Scientist: A tyrosine on a strand, with several arginines nearby, marks this site on bacterial translation initiation factor IF-1. The target sequence is: MDNQNKEKVNGTVLEALPDTTFKVRLEDGRELLAYLAGRMRINYIKVMIGDRVTVEVSPDGTRGRIVFRH

The starting nanobody, our first template, is: QVQLVESGGGSVQAGGSLRLSCAASGRTISGLILAWFRQAPGKERENVAVISSRGGKTYYAESVKGRFTISRDNAKNTVYLQMNSLKPEDTAVYYCAALELSDDDDDDDGMKAYWGQGTQVTVSS

In silico complex, binder last:
Amino acid sequence: MDNQNKEKVNGTVLEALPDTTFKVRLEDGRELLAYLAGRMRINYIKVMIGDRVTVEVSPDGTRGRIVFRH
Amino acid sequence: QVQLVESGGGSVQAGGSLRLSCAASGRTISGLILAWFRQAPGKERENVAVISSRGGKTYYAESVKGRFTISRDNAKNTVYLQMNSLKPEDTAVYYCAALELSDDDDDDDGMKAYWGQGTQVTVSS
């Protein structure tokens, strides 16, 4: 039940970074450092530059958890 | 757990340079992703630079590419940010971060962040 009130924003992957992290531009113009949610990793879901994704934004706005690839 | 302490901030004229240092204690930075963030007045904290956990791979925000260099010295347990050709828009509190990606991610945060206290950088025109 802990994902209620989490900010979810759609965005686009700008860069693939080392250590399975990514730069993502959100639809509202923000850019943040993102990582793949564990469920995506254990299901071998990959993201690439240009992919559209849904990101859960951390409370401080500095990081994102990629939870869905469109 | 890791404690991070930034140093090297200060005031500088536009076009100048500063080198920030971030000393880690409590555990080795080996295996951690290291990053610098900054927060200007009235703005969100933003990522400035990232260096990979194994070193040698770096990434930068577009606004600082070619001017800033992140590096790490695992033997000294320290991460650095060399800032050249500074501009007034670089004025911010700069934060060192160590990032640890979790393998277990059943809706918990998958990336734990350890933050320093921040160091002020002020660039006057």

Numbering is sequential along each chain, and mutations are always in the binder. How should I read the results?

Colleague: The structures and binding effects are all computed, and would take experiments to confirm. Each mutant is compared with the template, the best design so far.

Scientist: The first mutant has I33->V in CDR1 and D107->F in CDR3. I33 rests against target D19, and D107 forms salt bridges with target R39 and R65. Is this a weaker binder?

Colleague: Yes, much weaker by prediction, with no reliable pose. Phenylalanine cannot pair with the arginines' charge and valine has less reach, so either could contribute.

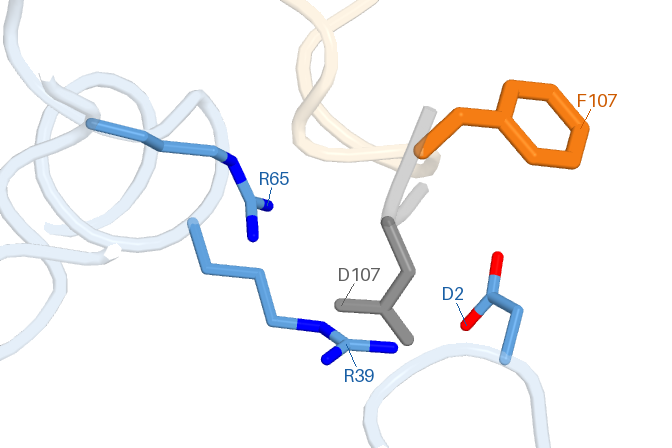
D107->F on the earlier design's pose near D2, R39 and R65, with the old side chain gray, the new orange and target residues blue. Throughout, dashed lines are the polar contacts of just the one model drawn; a bond that most other predictions lack is treated as absent in the text.

Scientist: In CDR2, S53 hydrogen-bonds to target D19, partly through its backbone. In CDR3, L101 lies against target Y35. Explain what S53->P with L101->D does.

Colleague: It sharply impairs predicted binding, leaving the pose uncertain. Proline lacks both serine's hydroxyl and its backbone NH, while aspartate puts charge against an aromatic ring. Both are plausible costs.

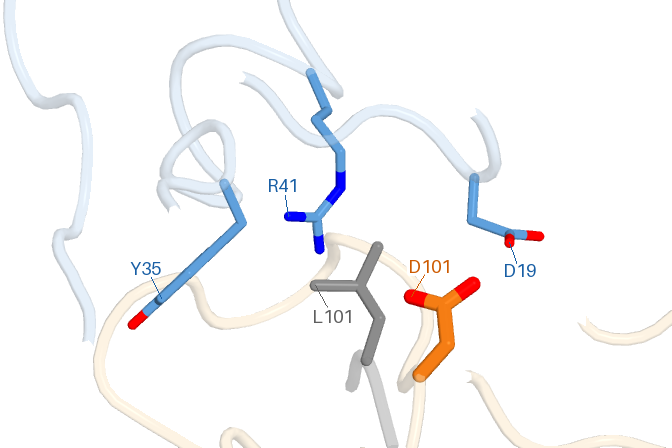
L101->D on the earlier design's pose, with target D19, Y35 and R41.

Scientist: Take S52->D, L99->V and D107->Y. S52 in CDR2 touches target P18, L99 in CDR3 grazes target L33, and D107 pairs with the arginines. Does this bind less or more avidly?

Colleague: Far less avidly, the prediction says, and no dependable pose emerges. Perhaps the new aspartate sits too near target D19, or the lost salt bridges matter.

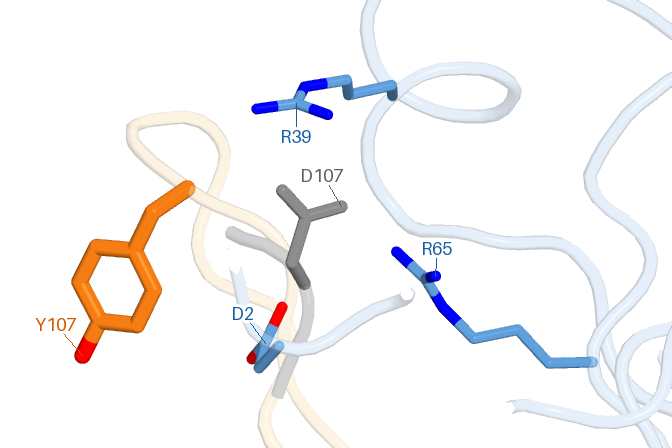
D107->Y on the earlier design's pose, with target D2, R39 and R65.

Scientist: What happens with S52->T, S53->I and D107->N, at the binder's contacts with target P18, D19 and the arginines?

Colleague: Predicted binding goes down, without a trustworthy pose. Isoleucine cannot hydrogen-bond through its side chain, and asparagine keeps aspartate's shape without its charge, so polar pairing may suffer at both places.

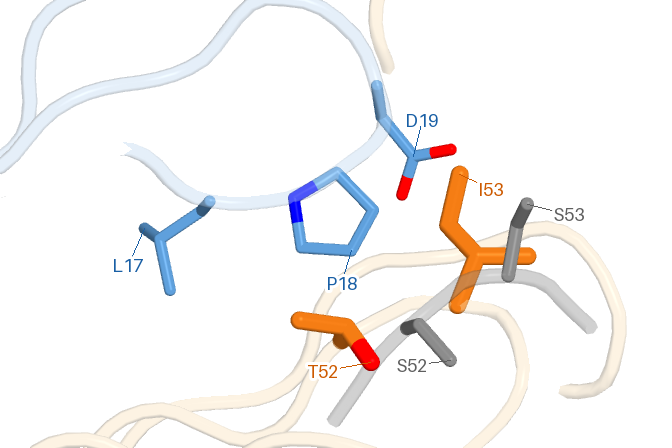
S52->T and S53->I, with target L17, P18 and D19.

Scientist: S52 touches target P18, while D109 in CDR3 just brushes target Y35 and R63. Will S52->T with D109->S engage the target more strongly?

Colleague: No, less strongly by prediction. The pose is again unresolved, and the modest original contacts don't explain the loss.

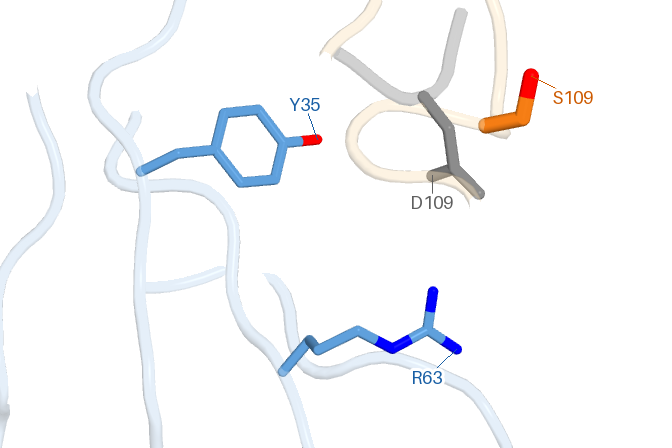
D109->S, with target Y35 and R63.

Scientist: I wonder whether I33->L with S53->R makes a weaker binder. Both old residues meet target D19, the isoleucine by packing and the serine by hydrogen bonds.

Colleague: Not weaker; it is predicted to be stronger, and becomes the template. Binder L33 still touches D19. R53 keeps the backbone hydrogen bond, lies against D19 and forms a salt bridge with it. Binder Y59 also gains a hydrogen bond to target K23, though L101 leaves target Y35. Charge pairing is the likely benefit, but the leucine may share the credit.

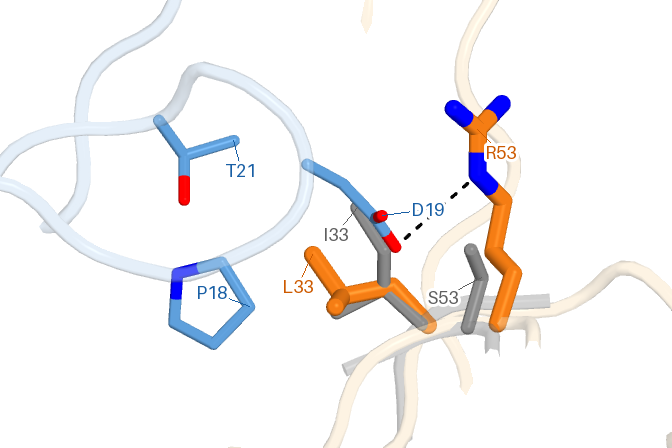
I33->L and S53->R, with target P18, D19 and T21.

Scientist: In this template's CDR3, D105 touches target G38 and hydrogen-bonds to the backbone of R39. D108 pairs with target K6, and A113 touches target R63. Explain the effect of D105->G, D108->I and A113->L.

Colleague: They impair predicted binding. G105 makes backbone hydrogen bonds with target G38 and R65, I108 spreads over K6, V57, S58, G64 and R65, and L113 stays on R63. The extra packing may not repay the loss of aspartate's grip on the R39 backbone, at the start of a helix.

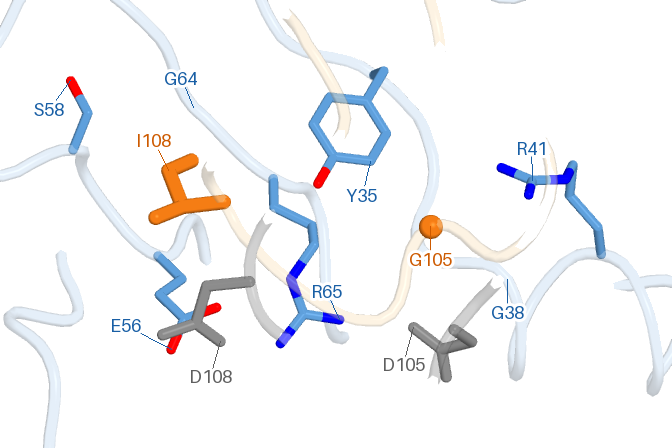
D108->I and D105->G, with target Y35, G38, R41, E56, S58, G64 and R65.

Scientist: R53 has its salt bridge to target D19, D103 in CDR3 skims target R41, and A113 touches target R63. With R53->S, D103->G and A113->V, is binding less or more avid?

Colleague: Much less avid, as modelled. S53 manages a hydrogen bond to D19, while G103 and V113 roughly preserve the old contacts. That makes the missing salt bridge my main suspect.

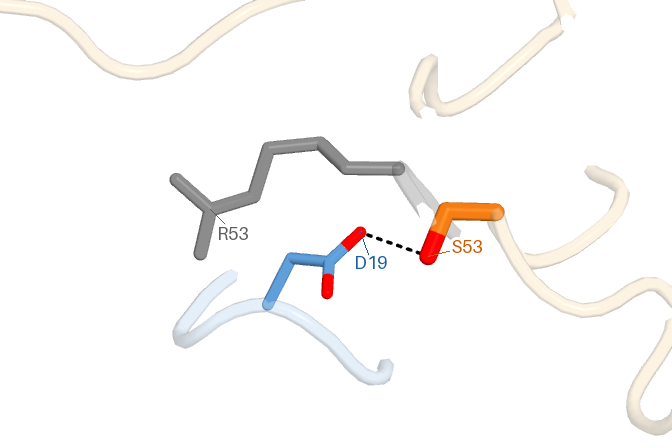
R53->S, with target D19.

Scientist: What happens with D103->Q, D107->E and D108->M? D103 skims target R41, D107 now only grazes target R65, and D108 pairs with target K6.

Colleague: Binding likely stays put, and we keep the template. Q103 lies against R41 and hydrogen-bonds to it through the backbone, E107 remains marginal, and M108 rests on target Q4 and K6. The K6 salt bridge seems replaceable, unless the other changes compensate.

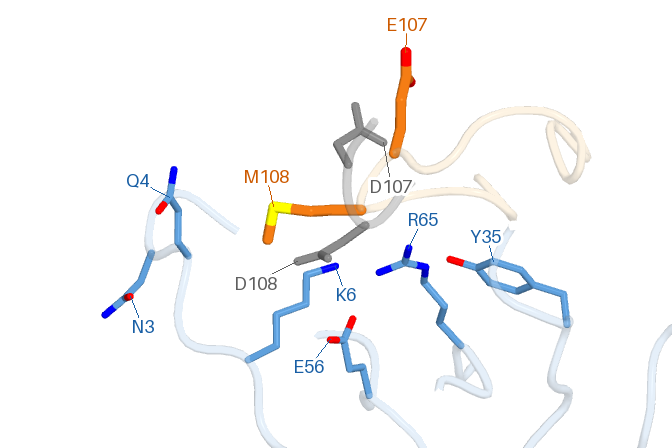
D108->M and D107->E, with target N3, Q4, K6, Y35, E56 and R65.

Scientist: Binder T58 in CDR2, and S102 and D107 in CDR3, make only glancing contact with target P18, R41 and R65, respectively. Will T58->R, S102->H and D107->P strengthen engagement?

Colleague: No, it is expected to weaken. R58 and P107 stay peripheral, and H102 has no lasting contact. Those small differences don't explain it, though lost negative charge or altered loop shape might.

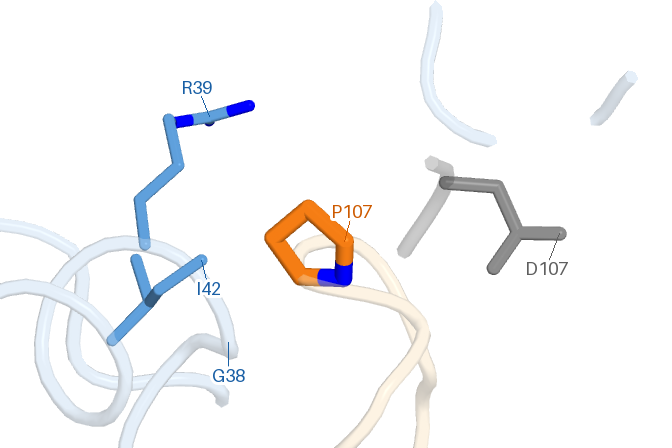
D107->P, with the old binder laid onto the new pose, near target G38, R39 and I42.

Scientist: In CDR3, the backbone of G110 hydrogen-bonds to target Y35, and K112 brushes target R63. Do G110->W and K112->R make a weaker binder?

Colleague: Yes, weaker by prediction. W110 covers target Y35, S58, P59 and R65 but loses that hydrogen bond, and R112 stays marginal. Binder D103 even gains a salt bridge to target R41. The contacts give no clear cause; the bulky ring may distort the loop.

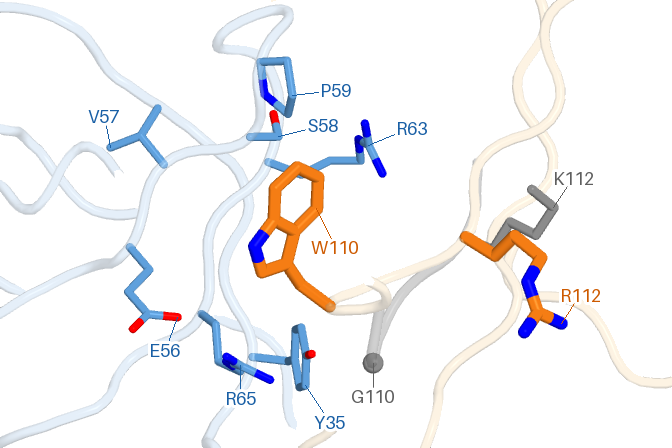
G110->W and K112->R, with target Y35, E56, V57, S58, P59, R63 and R65.

Scientist: Y59 in CDR2 lies across target E15, L17, P18 and K23, hydrogen-bonding to the last. D108 pairs with target K6. Explain what Y59->F with D108->Q does.

Colleague: It greatly impairs predicted binding. F59 keeps E15, L17 and P18 but loses K23, and Q108 hardly reaches K6. Since methionine at 108 was tolerated, I suspect the missing hydroxyl, though neither mutation is isolated.

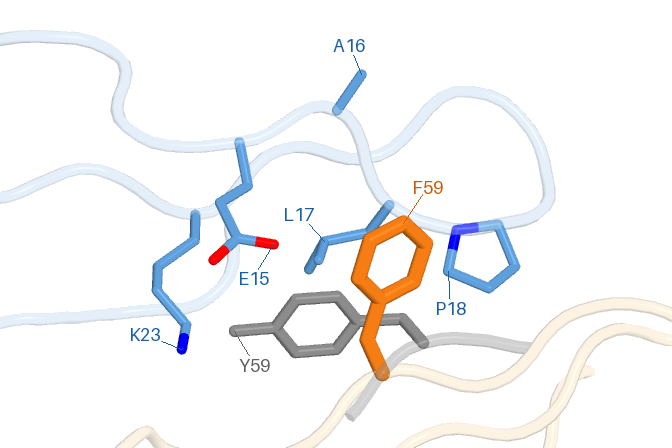
Y59->F, with target E15, A16, L17, P18 and K23.

Scientist: Consider R53->S with L101->P. R53 pairs with target D19, and L101 now sits on target T21. Less avid or more?

Colleague: Far less avid in the prediction, with no convincing pose. Serine gives up the charge pairing, and proline may also bend CDR3 unfavorably.

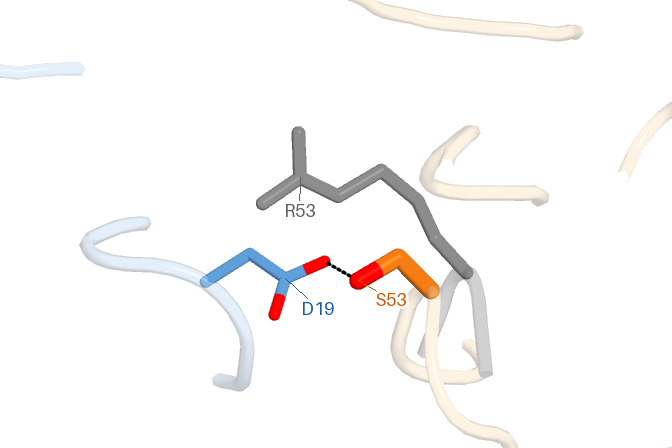
R53->S, with target D19.

Scientist: And what happens with just R53->S and A113->V, at the salt bridge to target D19 and the contact with target R63?

Colleague: Binding likely falls steeply. S53 hydrogen-bonds to D19 and V113 still touches R63, while binder M111 loses target L33. Every mutant restoring this serine has a large predicted loss, suggesting that hydrogen bonds alone can't replace arginine's charge and reach.

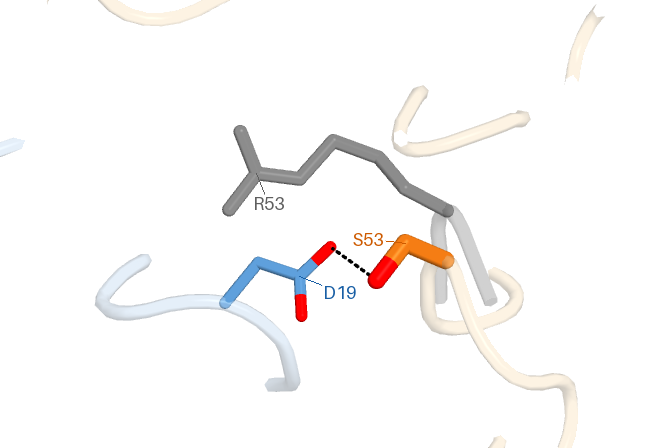
R53->S, with target D19.

Scientist: Will Y59->K, D108->A and G110->R engage more strongly? The old residues hold target K23 and the patch around L17, target K6, and target Y35, respectively.

Colleague: No, much less strongly, as computed. K59 keeps E15, L17 and P18 but loses K23, while A108 and R110 make only fleeting contact. Adding positive charge and removing negative charge probably suits this lysine- and arginine-rich surface poorly.

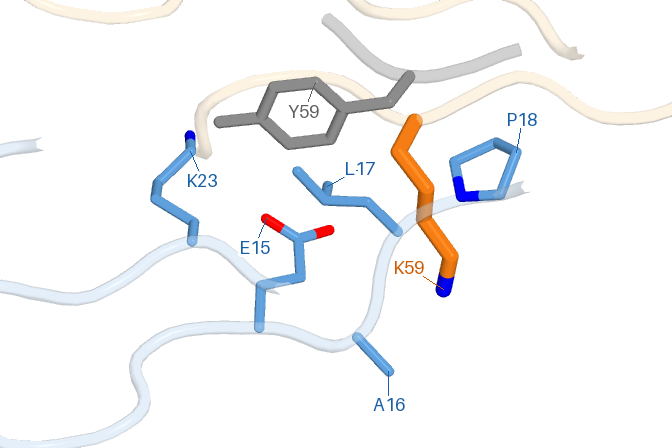
Y59->K, with target E15, A16, L17, P18 and K23.

Scientist: What about Y59->F, D105->A and D108->G, where the template bonds to target K23, the R39 backbone and K6? Is that a weaker binder?

Colleague: Yes, it is predicted to be weaker. F59 touches target E15, L17 and K23 without the hydrogen bond, and A105 and G108 barely reach the target. Binder D103 and D109 gain salt bridges to target R41 and R63, apparently too little to offset the lost polar contacts.

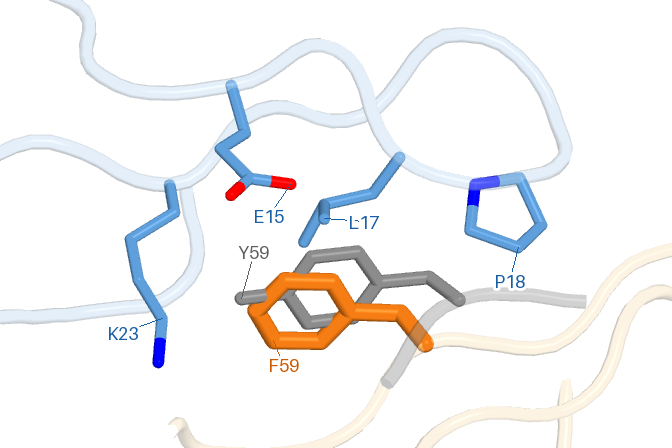
Y59->F, with target E15, L17, P18 and K23.

Scientist: L99 grazes target L33 and R63, D108 pairs with target K6, and G110 hydrogen-bonds to target Y35. Explain what L99->Y, D108->P and G110->P do.

Colleague: They enhance predicted binding, giving a new template. Y99 packs against target L33 and R63, P110 rests on R65, and P108 scarcely touches K6. Binder L33 adds target P18 and T21, and L101 regains Y35. Tyrosine may fill a gap while the prolines stiffen the loop, but their shares can't be separated. The old K6 and Y35 bonds go, as does Y59's hydrogen bond to K23, so none is essential here.

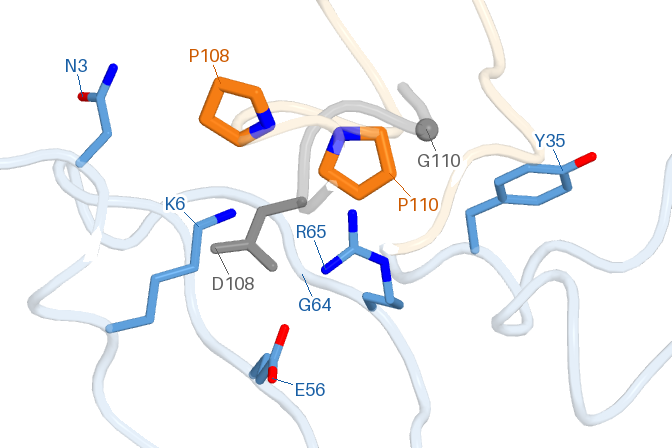
D108->P and G110->P, with target N3, K6, Y35, E56, G64 and R65.

Scientist: Here D103 hydrogen-bonds to target Y35 and forms a salt bridge with R41, while P108 brushes target K6. Does D103->Y with P108->Q bind less or more avidly?

Colleague: Far less avidly, by prediction. Y103 merely leans on R41, Q108 skims target K6 and P59, and binder L101 loses Y35. Glutamine at 103 was tolerated when that contact was marginal, but the aspartate now seems to anchor the loop. Losing proline's stiffness may hurt too.

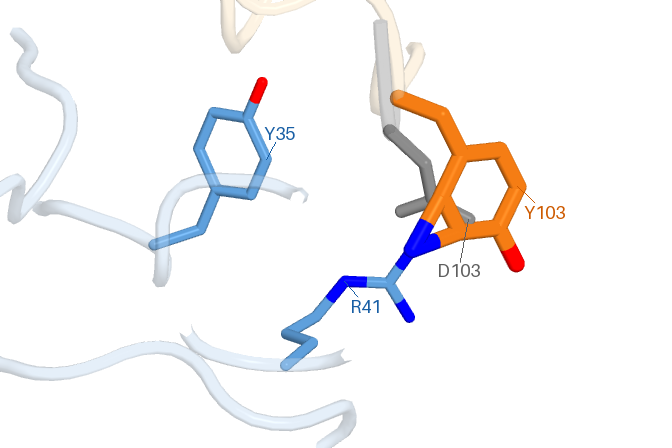
D103->Y, with target Y35 and R41.

Scientist: Which design is best overall?

Colleague: The one carrying I33->L, S53->R, L99->Y, D108->P and G110->P. It is predicted to bind far better than the start, with moderate confidence in its interface. Its sequence is: QVQLVESGGGSVQAGGSLRLSCAASGRTISGLLLAWFRQAPGKERENVAVISRRGGKTYYAESVKGRFTISRDNAKNTVYLQMNSLKPEDTAVYYCAAYELSDDDDDPDPMKAYWGQGTQVTVSS

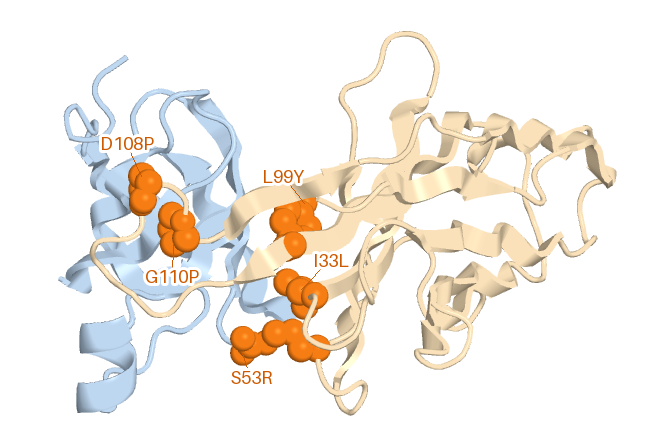
The final complex, target pale blue and binder pale orange, with side chains that differ from the start as orange spheres.

Scientist: So what does this target want from a binder?

Colleague: Around target P18 and D19, the predictions favor arginine at binder position 53 for charge pairing, with leucine at 33 and tyrosine at 59 for packing. Around target L33, Y35 and R63, they favor the hydrophobic surfaces of binder Y99, L101 and M111. Aspartates suit the basic side: binder D103 meets target R41 and Y35, D109 meets R63, and D105 holds the backbone of G38 and R39. Prolines at 108 and 110 appear to suit CDR3.

Most mutations came in groups, so individual roles are inferred. Still, the predictions argue against going back to serine at 53, replacing tyrosine at 59, stripping the charge from 105 or 107, or putting large side chains at 110.